# Design review: a three-helix-face minibinder against a Pseudomonadota integrase

The target is an integrase from Pseudomonadota, an enzyme family that splices DNA into a host genome; the chain used here may be only one domain of it. The binder is a helical minibinder of 93 residues. The structures and binding effects below all come from models, and none has been tested at the bench.

Target sequence: MKLTARQVETAKPKEKPYKLADGGGLYLLVNPNGKRYWRLKYRSLGKEKLLAIGVYPDVSLAEARSKREDAKRTLSAGNDPSLERKN

Starting design: SIVEKQIALIEKILELFEKIVENGKYKLVDEAYEELDKLVDLIQEGDTKYIAKAYNLIIDLFDALKKGDKKAMRKLIKKGKKVAKKAKKAAAQ

The two are predicted to dock like this:
Amino acid sequence: MKLTARQVETAKPKEKPYKLADGGGLYLLVNPNGKRYWRLKYRSLGKEKLLAIGVYPDVSLAEARSKREDAKRTLSAGNDPSLERKN
Amino acid sequence: SIVEKQIALIEKILELFEKIVENGKYKLVDEAYEELDKLVDLIQEGDTKYIAKAYNLIIDLFDALKKGDKKAMRKLIKKGKKVAKKAKKAAAQ
Repeated sequence: MKLTARQVETAKPKEKPYKLADGGGLYLLVNPNGKRYWRLKYRSLGKEKLLAIGVYPDVSLAEARSKREDAKRTLSAGNDPSLERKN
Repeated sequence: SIVEKQIALIEKILELFEKIVENGKYKLVDEAYEELDKLVDLIQEGDTKYIAKAYNLIIDLFDALKKGDKKAMRKLIKKGKKVAKKAKKAAAQ
């Protein structure tokens, strides 16, 4: 399910952390302290992995989606997006 | 139980951060994020005040890591271990 910019902007903290999915493994983690983190869940070499993309609003919805597409290209090339960031 | 699994994940994350801070094993950061993701899912099934407190300390720990603030990280690891011990004690009664 695709998020709207308004859903991201207005996501309010709850007593428990929760996830708002944008699809393709991208989600916004909303923590009880109100901080909102972009994460990308992906598979590499048969294992599920998690890429920490950044913090909303420093990283916008559009920027998070662009980083998801960059990670998909890295995976299609046979590389791990987490390892490439370290180079 | 759910609480025991939550405590185990919290302890694992704190152990990973201890290795990152004290031993320079920064490759373990990716594993710490993966364990956090599992913890978020388990918390949806229910938590206690000690689990909620430990979770918030772990989030602060990731923030301190991003800032490179090792002193804050050590303090948060110590606090997290104390809270996890309290959670264990409460669960064992």

The starting design lays its helices 2 and 3, and the loop between them, across the target's strands and the loop around E15 to P17. On helix 2, binder D30 is modelled in a salt bridge with target K86, D37 with K19 and K41, and D41 with K19. V40 and I43 pack around P17, and Q44 hydrogen-bonds to the backbone of P17. On helix 3, Y55 and I59 meet N31, while D63 pairs with K35. Each trial below changes the running best, which at first is this design.

## Trial 1: E to D at position 34, D to N at position 37

Both positions are on helix 2. E34 packs against target K49; D37 forms salt bridges with K19 and K41 and hydrogen-bonds to Y27.

The model's entry for this pair lists its effect on binding as strongly unfavorable, so the running best stays. The variant has no reliable predicted pose, leaving no new contacts to read. A likely factor is that asparagine is neutral and cannot keep the salt bridges, but the two mutations are not separated.

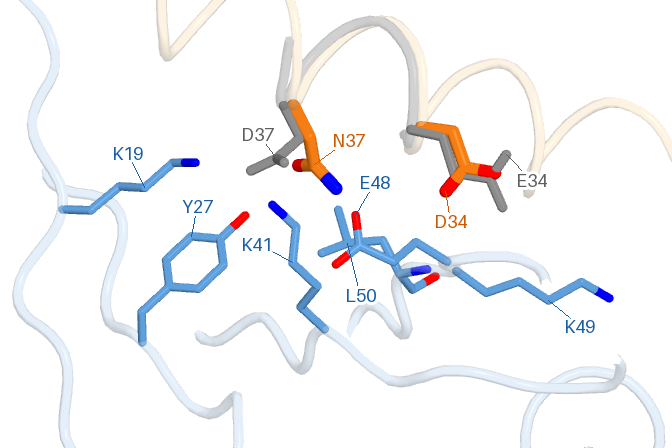
D to N at position 37 and E to D at position 34, laid onto the earlier design's pose, with old side chains gray, new ones orange, and target residues K19, Y27, K41, E48, K49 and L50 blue. These views use one predicted model apiece and draw its polar contacts as dashes; the text goes by what most predictions agree on, which may be fewer bonds.

## Trial 2: D to M at position 47, I to R at position 59

D47, in the loop after helix 2, packs on target K16. I59, on helix 3, packs on N31 and Y37.

Here's my read on this pair, from the predictions: probably a large loss in affinity. The running best is kept. Again the model offers no trustworthy pose. Arginine puts a bulky positive charge where a greasy side chain sat, close to target K35, which may be part of the trouble; methionine's share is unknown.

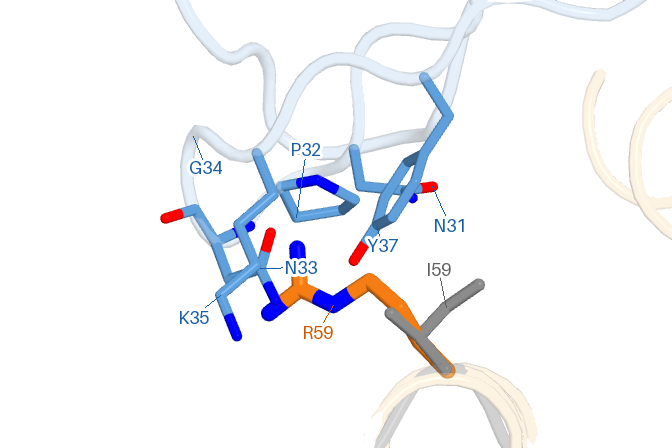
I to R at position 59, laid onto the earlier design's pose, with target residues N31, P32, N33, G34, K35 and Y37.

## Trial 3: V to L at position 40

V40 is on helix 2, where it packs on target P17, K19 and L29.

All told, the leucine variant is predicted to bind the target far more weakly, and valine stays in the running best. No dependable pose emerges, so the new contacts are unknown. Both residues are nonpolar, which makes size the likely issue: this spot may have no room for a larger side chain.

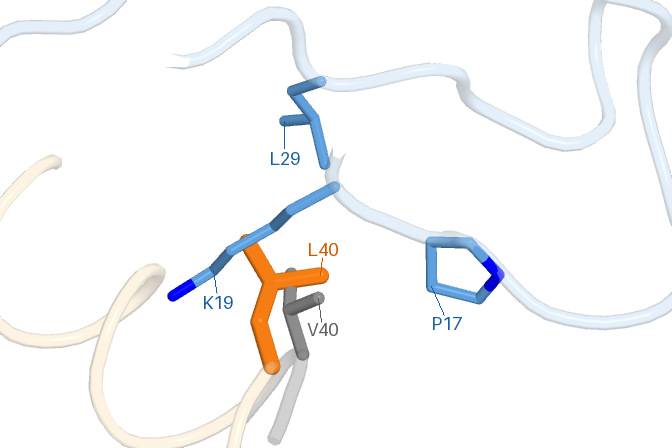
V to L at position 40, with target residues P17, K19 and L29.

## Trial 4: D to Y at position 47, I to V at position 59

This trial returns to two earlier positions: loop residue D47, packed on target K16, and helix 3 residue I59, packed on N31 and Y37.

When you put this pair into the binder, affinity for the target is predicted to rise, and the variant becomes the running best. Y47 now packs on E15, K16 and P17 and hydrogen-bonds to the backbone of E15. V59 only grazes N31, N33 and Y37. The broad, aromatic tyrosine probably supplies much of the gain, though the trial does not isolate it.

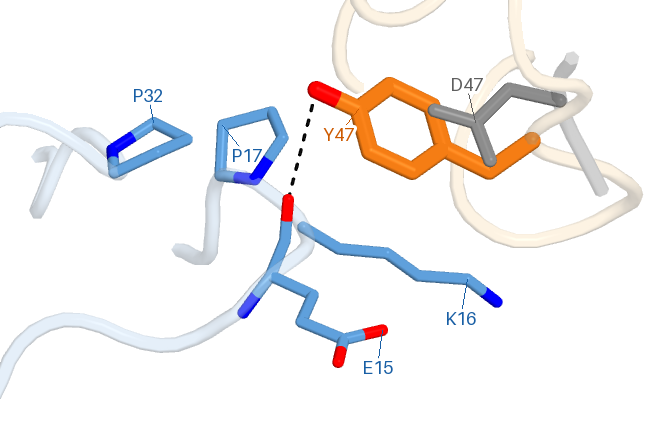
D to Y at position 47, with target residues E15, K16, P17 and P32.

## Trial 5: Y to N at position 47, K to Y at position 66

Y47 has the contacts just described, with E15, K16 and P17. K66, on helix 3, has only a light touch on target Y37 and V55.

For this double variant, predicted binding to the target probably deteriorates, and the running best holds. N47 packs on K16 alone, and Y66 finds no lasting contact. Asparagine is smaller and lacks an aromatic ring, which plausibly explains the lost packing, but Y66 could also contribute.

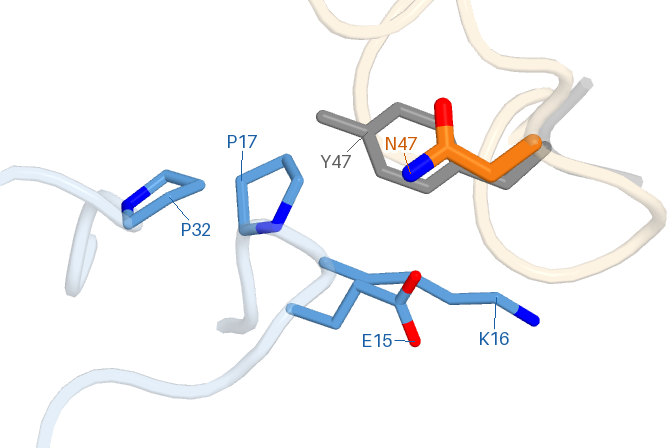
Y to N at position 47, with target residues E15, K16, P17 and P32.

## Trial 6: D to E at position 30, D to L at position 37

Both are on helix 2. In the running best, D30 lies loosely against target S82 and R85. D37 holds its salt bridges with K19 and K41 and its hydrogen bond to Y27, and also packs on L50.

If this pair is applied to the binder, binding is predicted to go down sharply, so neither mutation is carried forward. The model gives no firm pose. Leucine has no charge to offer two lysines, a likely contributor, though the effect of E30 is mixed in.

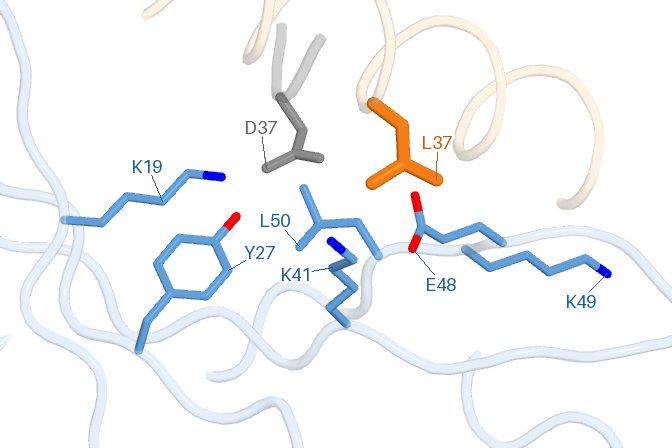
D to L at position 37, with target residues K19, Y27, K41, E48, K49 and L50.

## Trial 7: Y to R at position 47, D to K at position 60

Y47 packs on target E15, K16 and P17 and hydrogen-bonds to the backbone of E15. D60, on helix 3, has no stable contact with the target.

The model's entry for this pair lists its effect on binding as strongly unfavorable, and the running best stands. Yet R47 keeps the hydrogen bond, packs on E15 and K16, and adds a salt bridge with E15; K60 touches nothing steadily. These contacts do not explain the size of the loss.

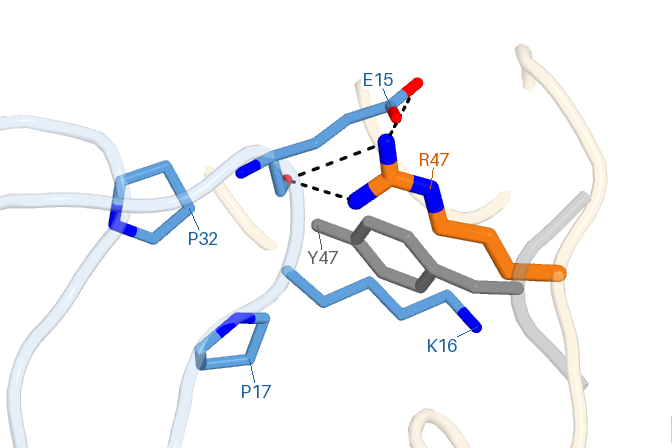
Y to R at position 47, with target residues E15, K16, P17 and P32.

## Trial 8: K to D at position 66

K66 is on helix 3, in slight contact with target Y37 and V55.

Here's my read on this mutation, from the predictions: probably no real difference, and lysine is retained. D66 makes no steady contact, while E34 picks up packing on L50 and D63 on K35. With so little contact to lose, even a reversal of charge appears tolerable here.

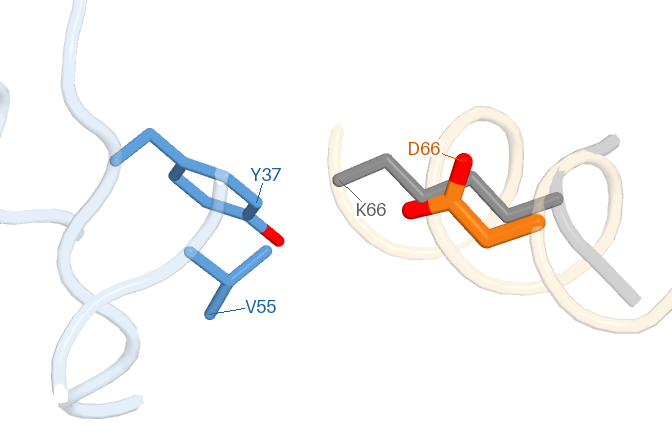
K to D at position 66, with target residues Y37 and V55.

## Trial 9: D to S at position 37, D to E at position 41

These helix 2 residues share the target's lysines: D37 and D41 each form salt bridges with K19 and K41, and D37 also hydrogen-bonds to Y27 and packs on L50.

All told, the double variant is predicted to bind the target far more weakly, so both aspartates remain. No pose is clear enough to interpret. Serine is polar but uncharged, so the loss of D37's charge is a reasonable suspect; the longer glutamate at 41 cannot be cleared.

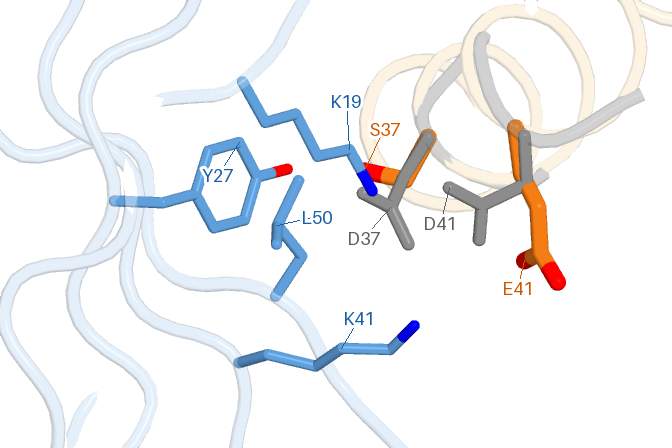
D to S at position 37 and D to E at position 41, laid onto the earlier design's pose, with target residues K19, Y27, K41 and L50.

## Trial 10: E to L at position 34

E34, on helix 2, packs on target K49.

When you put this leucine into the binder, affinity for the target is predicted to rise, and L34 joins the running best. It packs on both E48 and K49. Removing a negative charge that sat close to target E48 is a likely reason, and here no second mutation clouds the reading.

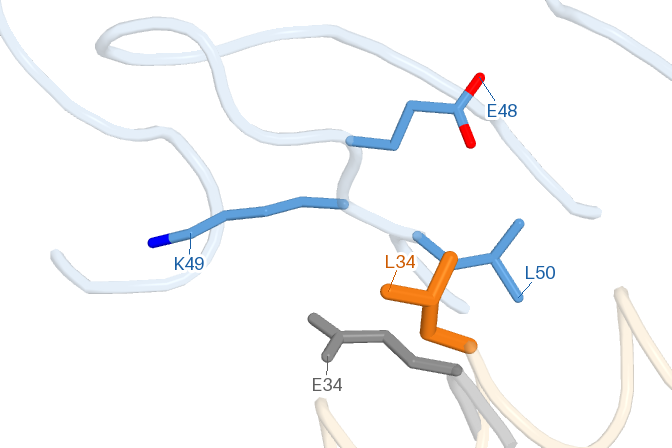
E to L at position 34, with target residues E48, K49 and L50.

## Trial 11: Y to V at position 33, A to E at position 90

Y33, on helix 2, packs on target R39, L50 and A52. A90, on helix 4, has no steady contact with the target.

For this double variant, predicted binding to the target probably deteriorates, and the running best is unchanged. V33 keeps R39 and L50 but loses A52, while L34 loses its packing on K49. E90 still touches nothing. The contacts fit a weaker interface without showing which mutation is responsible.

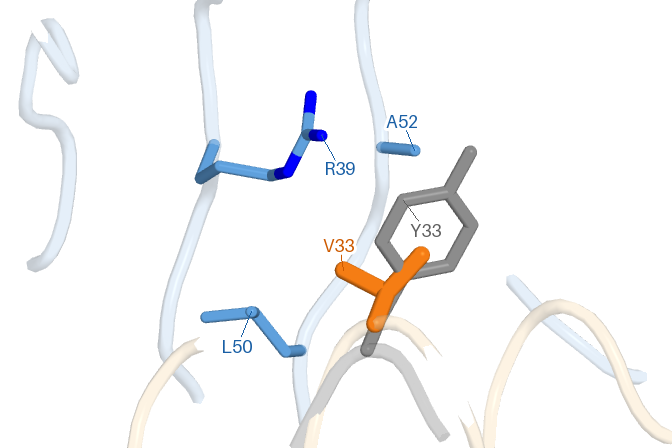
Y to V at position 33, with target residues R39, L50 and A52.

## Trial 12: Y to A at position 33, A to E at position 90

The same two positions change again, with alanine now replacing Y33 and its packing on R39, L50 and A52.

If this pair is applied to the binder, binding is predicted to go up, and both mutations enter the running best. A33 itself keeps only R39, and Y47 loses its hydrogen bond to E15. In return, D30 packs on L51 and hydrogen-bonds to S82 and to the backbone of A52. The small alanine may let this part of the helix settle closer. Since E90 is common to both trials, alanine is favored over valine at 33; E90's own effect remains unknown.

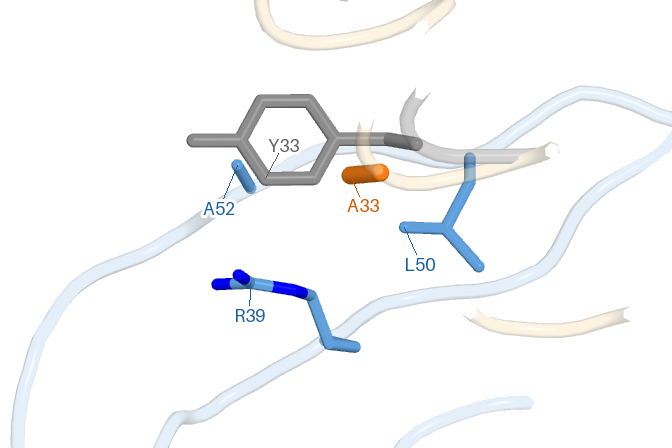
Y to A at position 33, with target residues R39, L50 and A52.

## Trial 13: E to Y at position 35, K to A at position 66

E35, on helix 2, makes no steady contact. K66 now packs on target V55 and forms a salt bridge with D58.

The model's entry for this pair lists its effect on binding as null, and the running best is kept. Y35 reaches nothing stable and A66 loses both of its contacts. Meanwhile L34 packs on E48 and binder K38 forms a salt bridge with E48, which may offset the loss.

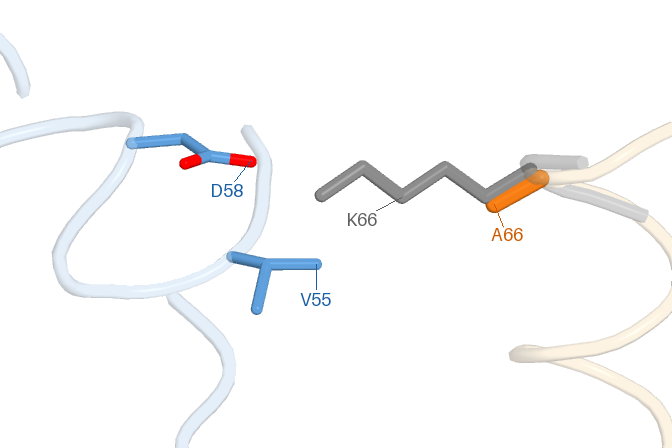
K to A at position 66, with target residues V55 and D58.

## Trial 14: D to L at position 60, K to Y at position 66

On helix 3, D60 just brushes target N33, and K66 has its packing on V55 and salt bridge with D58.

Here's my read on this pair, from the predictions: probably no real difference, so neither is adopted. L60 still only brushes N33. Y66 keeps V55 but, being uncharged, gives up the salt bridge, which seems to matter little.

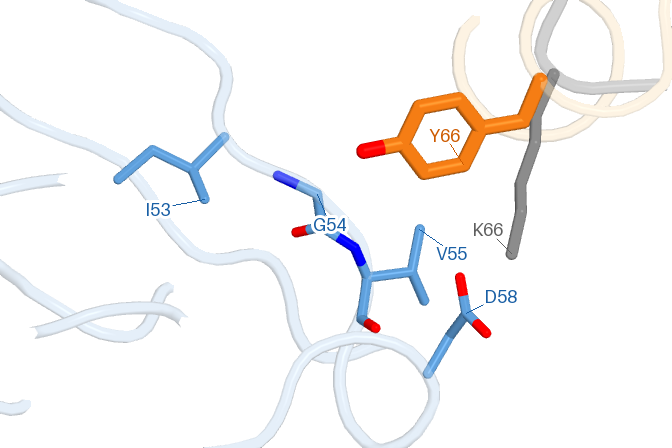
K to Y at position 66, with target residues I53, G54, V55 and D58.

## Trial 15: V to F at position 59, D to L at position 60

V59, on helix 3, now packs on target N31, K35 and Y37, and its backbone hydrogen-bonds to Y37. D60 beside it brushes N33.

All told, this double variant is predicted to bind the target far more weakly, and the running best stays. F59 keeps N31 and Y37 but loses K35 and the backbone hydrogen bond; L60 loses its light contact. Farther off, D30 lets go of S82 and A33 of R39. Phenylalanine's bulk is the likelier cause, since L60 was also present in the neutral pair before this.

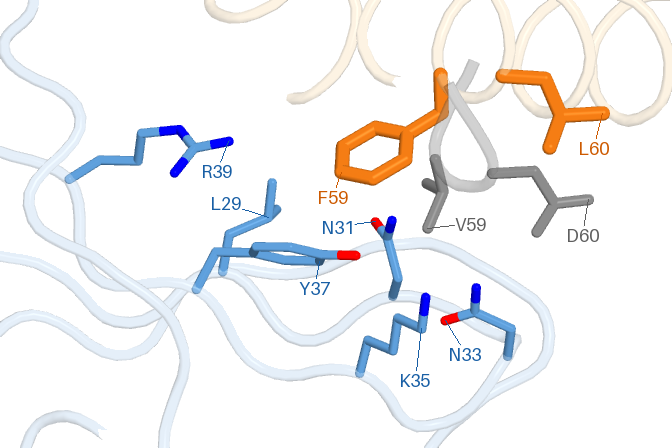
V to F at position 59 and D to L at position 60, with target residues L29, N31, N33, K35, Y37 and R39.

## Trial 16: D to A at position 30

D30, on helix 2, is now well engaged: it packs on target L51 and S82, hydrogen-bonds to S82 and to the backbone of A52, and forms a salt bridge with R85.

When you put this alanine into the binder, affinity for the target is predicted to fall steeply, so D30 remains. A30 merely grazes L50 and S82, and A33, L34 and V59 each lose a packing contact. Alanine has neither the charge nor the polar group those bonds need.

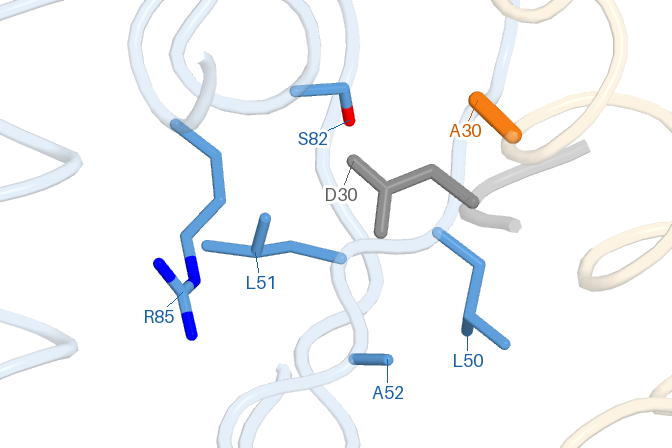
D to A at position 30, with target residues L50, L51, A52, S82 and R85.

## Trial 17: K to F at position 27

K27, near the start of helix 2, packs on target N87.

For the phenylalanine variant, predicted binding to the target probably persists unchanged, and lysine stays. F27 makes no steady contact, which suggests that the touch on N87 adds little.

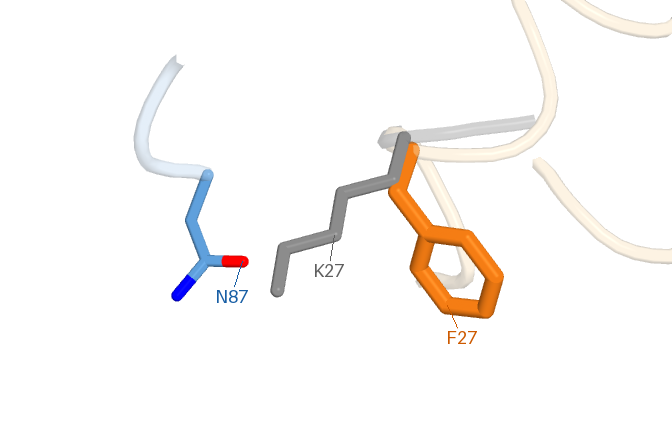
K to F at position 27, with target residue N87.

## Trial 18: D to E at position 30

D30 has the same set of partners as in the alanine trial: L51, S82, A52 and R85.

If this mutation is applied to the binder, binding is predicted to go down, and aspartate is retained. E30 keeps L51 and the backbone of A52 but loses S82 and R85. On helix 3, V59 and F62 also lose contacts. The charge is unchanged, so the longer side chain is the likely problem.

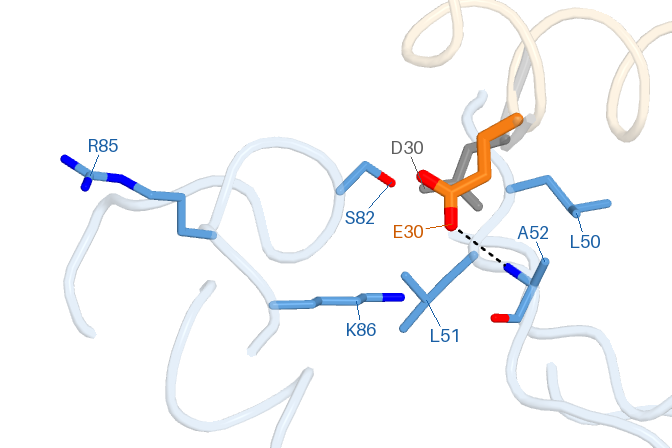
D to E at position 30, with target residues L50, L51, A52, S82, R85 and K86.

## The final design

The overall best is the running best set in trial 12. It carries Y33A, E34L, D47Y, I59V and A90E, and is predicted to bind far better than the starting design.

Final design: SIVEKQIALIEKILELFEKIVENGKYKLVDEAALELDKLVDLIQEGYTKYIAKAYNLIVDLFDALKKGDKKAMRKLIKKGKKVAKKAKKEAAQ

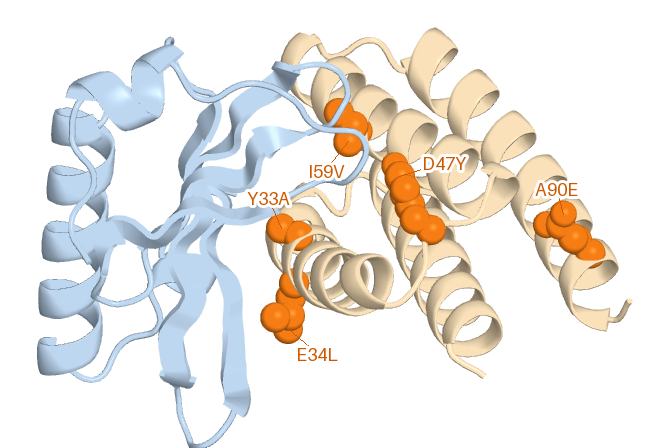
The whole final complex, with the target pale blue, the binder pale orange, and side chains that differ from the start shown as orange spheres.

## What this target wants from a binder

The predictions favor acids on helix 2 facing the target's basic residues. Position 30 wants aspartate specifically: alanine and glutamate each lose when tried alone. Keep aspartate at 37 too, beside K19 and K41; asparagine, leucine and serine all fare badly, though always with a partner mutation. D41 is best left alone, on thinner evidence.

Between those acids, the predictions favor nonpolar side chains of the right size: leucine at 34 against E48 and K49, valine at 40 by P17, K19 and L29, and alanine rather than valine at 33.

At loop position 47, tyrosine looks best against E15, K16 and P17, while asparagine, arginine and methionine appear in losing pairs. At 59, a compact valine is favored near N31, K35 and Y37; avoid arginine and probably phenylalanine, although every test there was paired.

Positions 27 and 66 look permissive, so they suit changes made for other reasons. I43, Q44, Y55, F62 and D63 also touch the target but were never varied; keeping them is the cautious choice.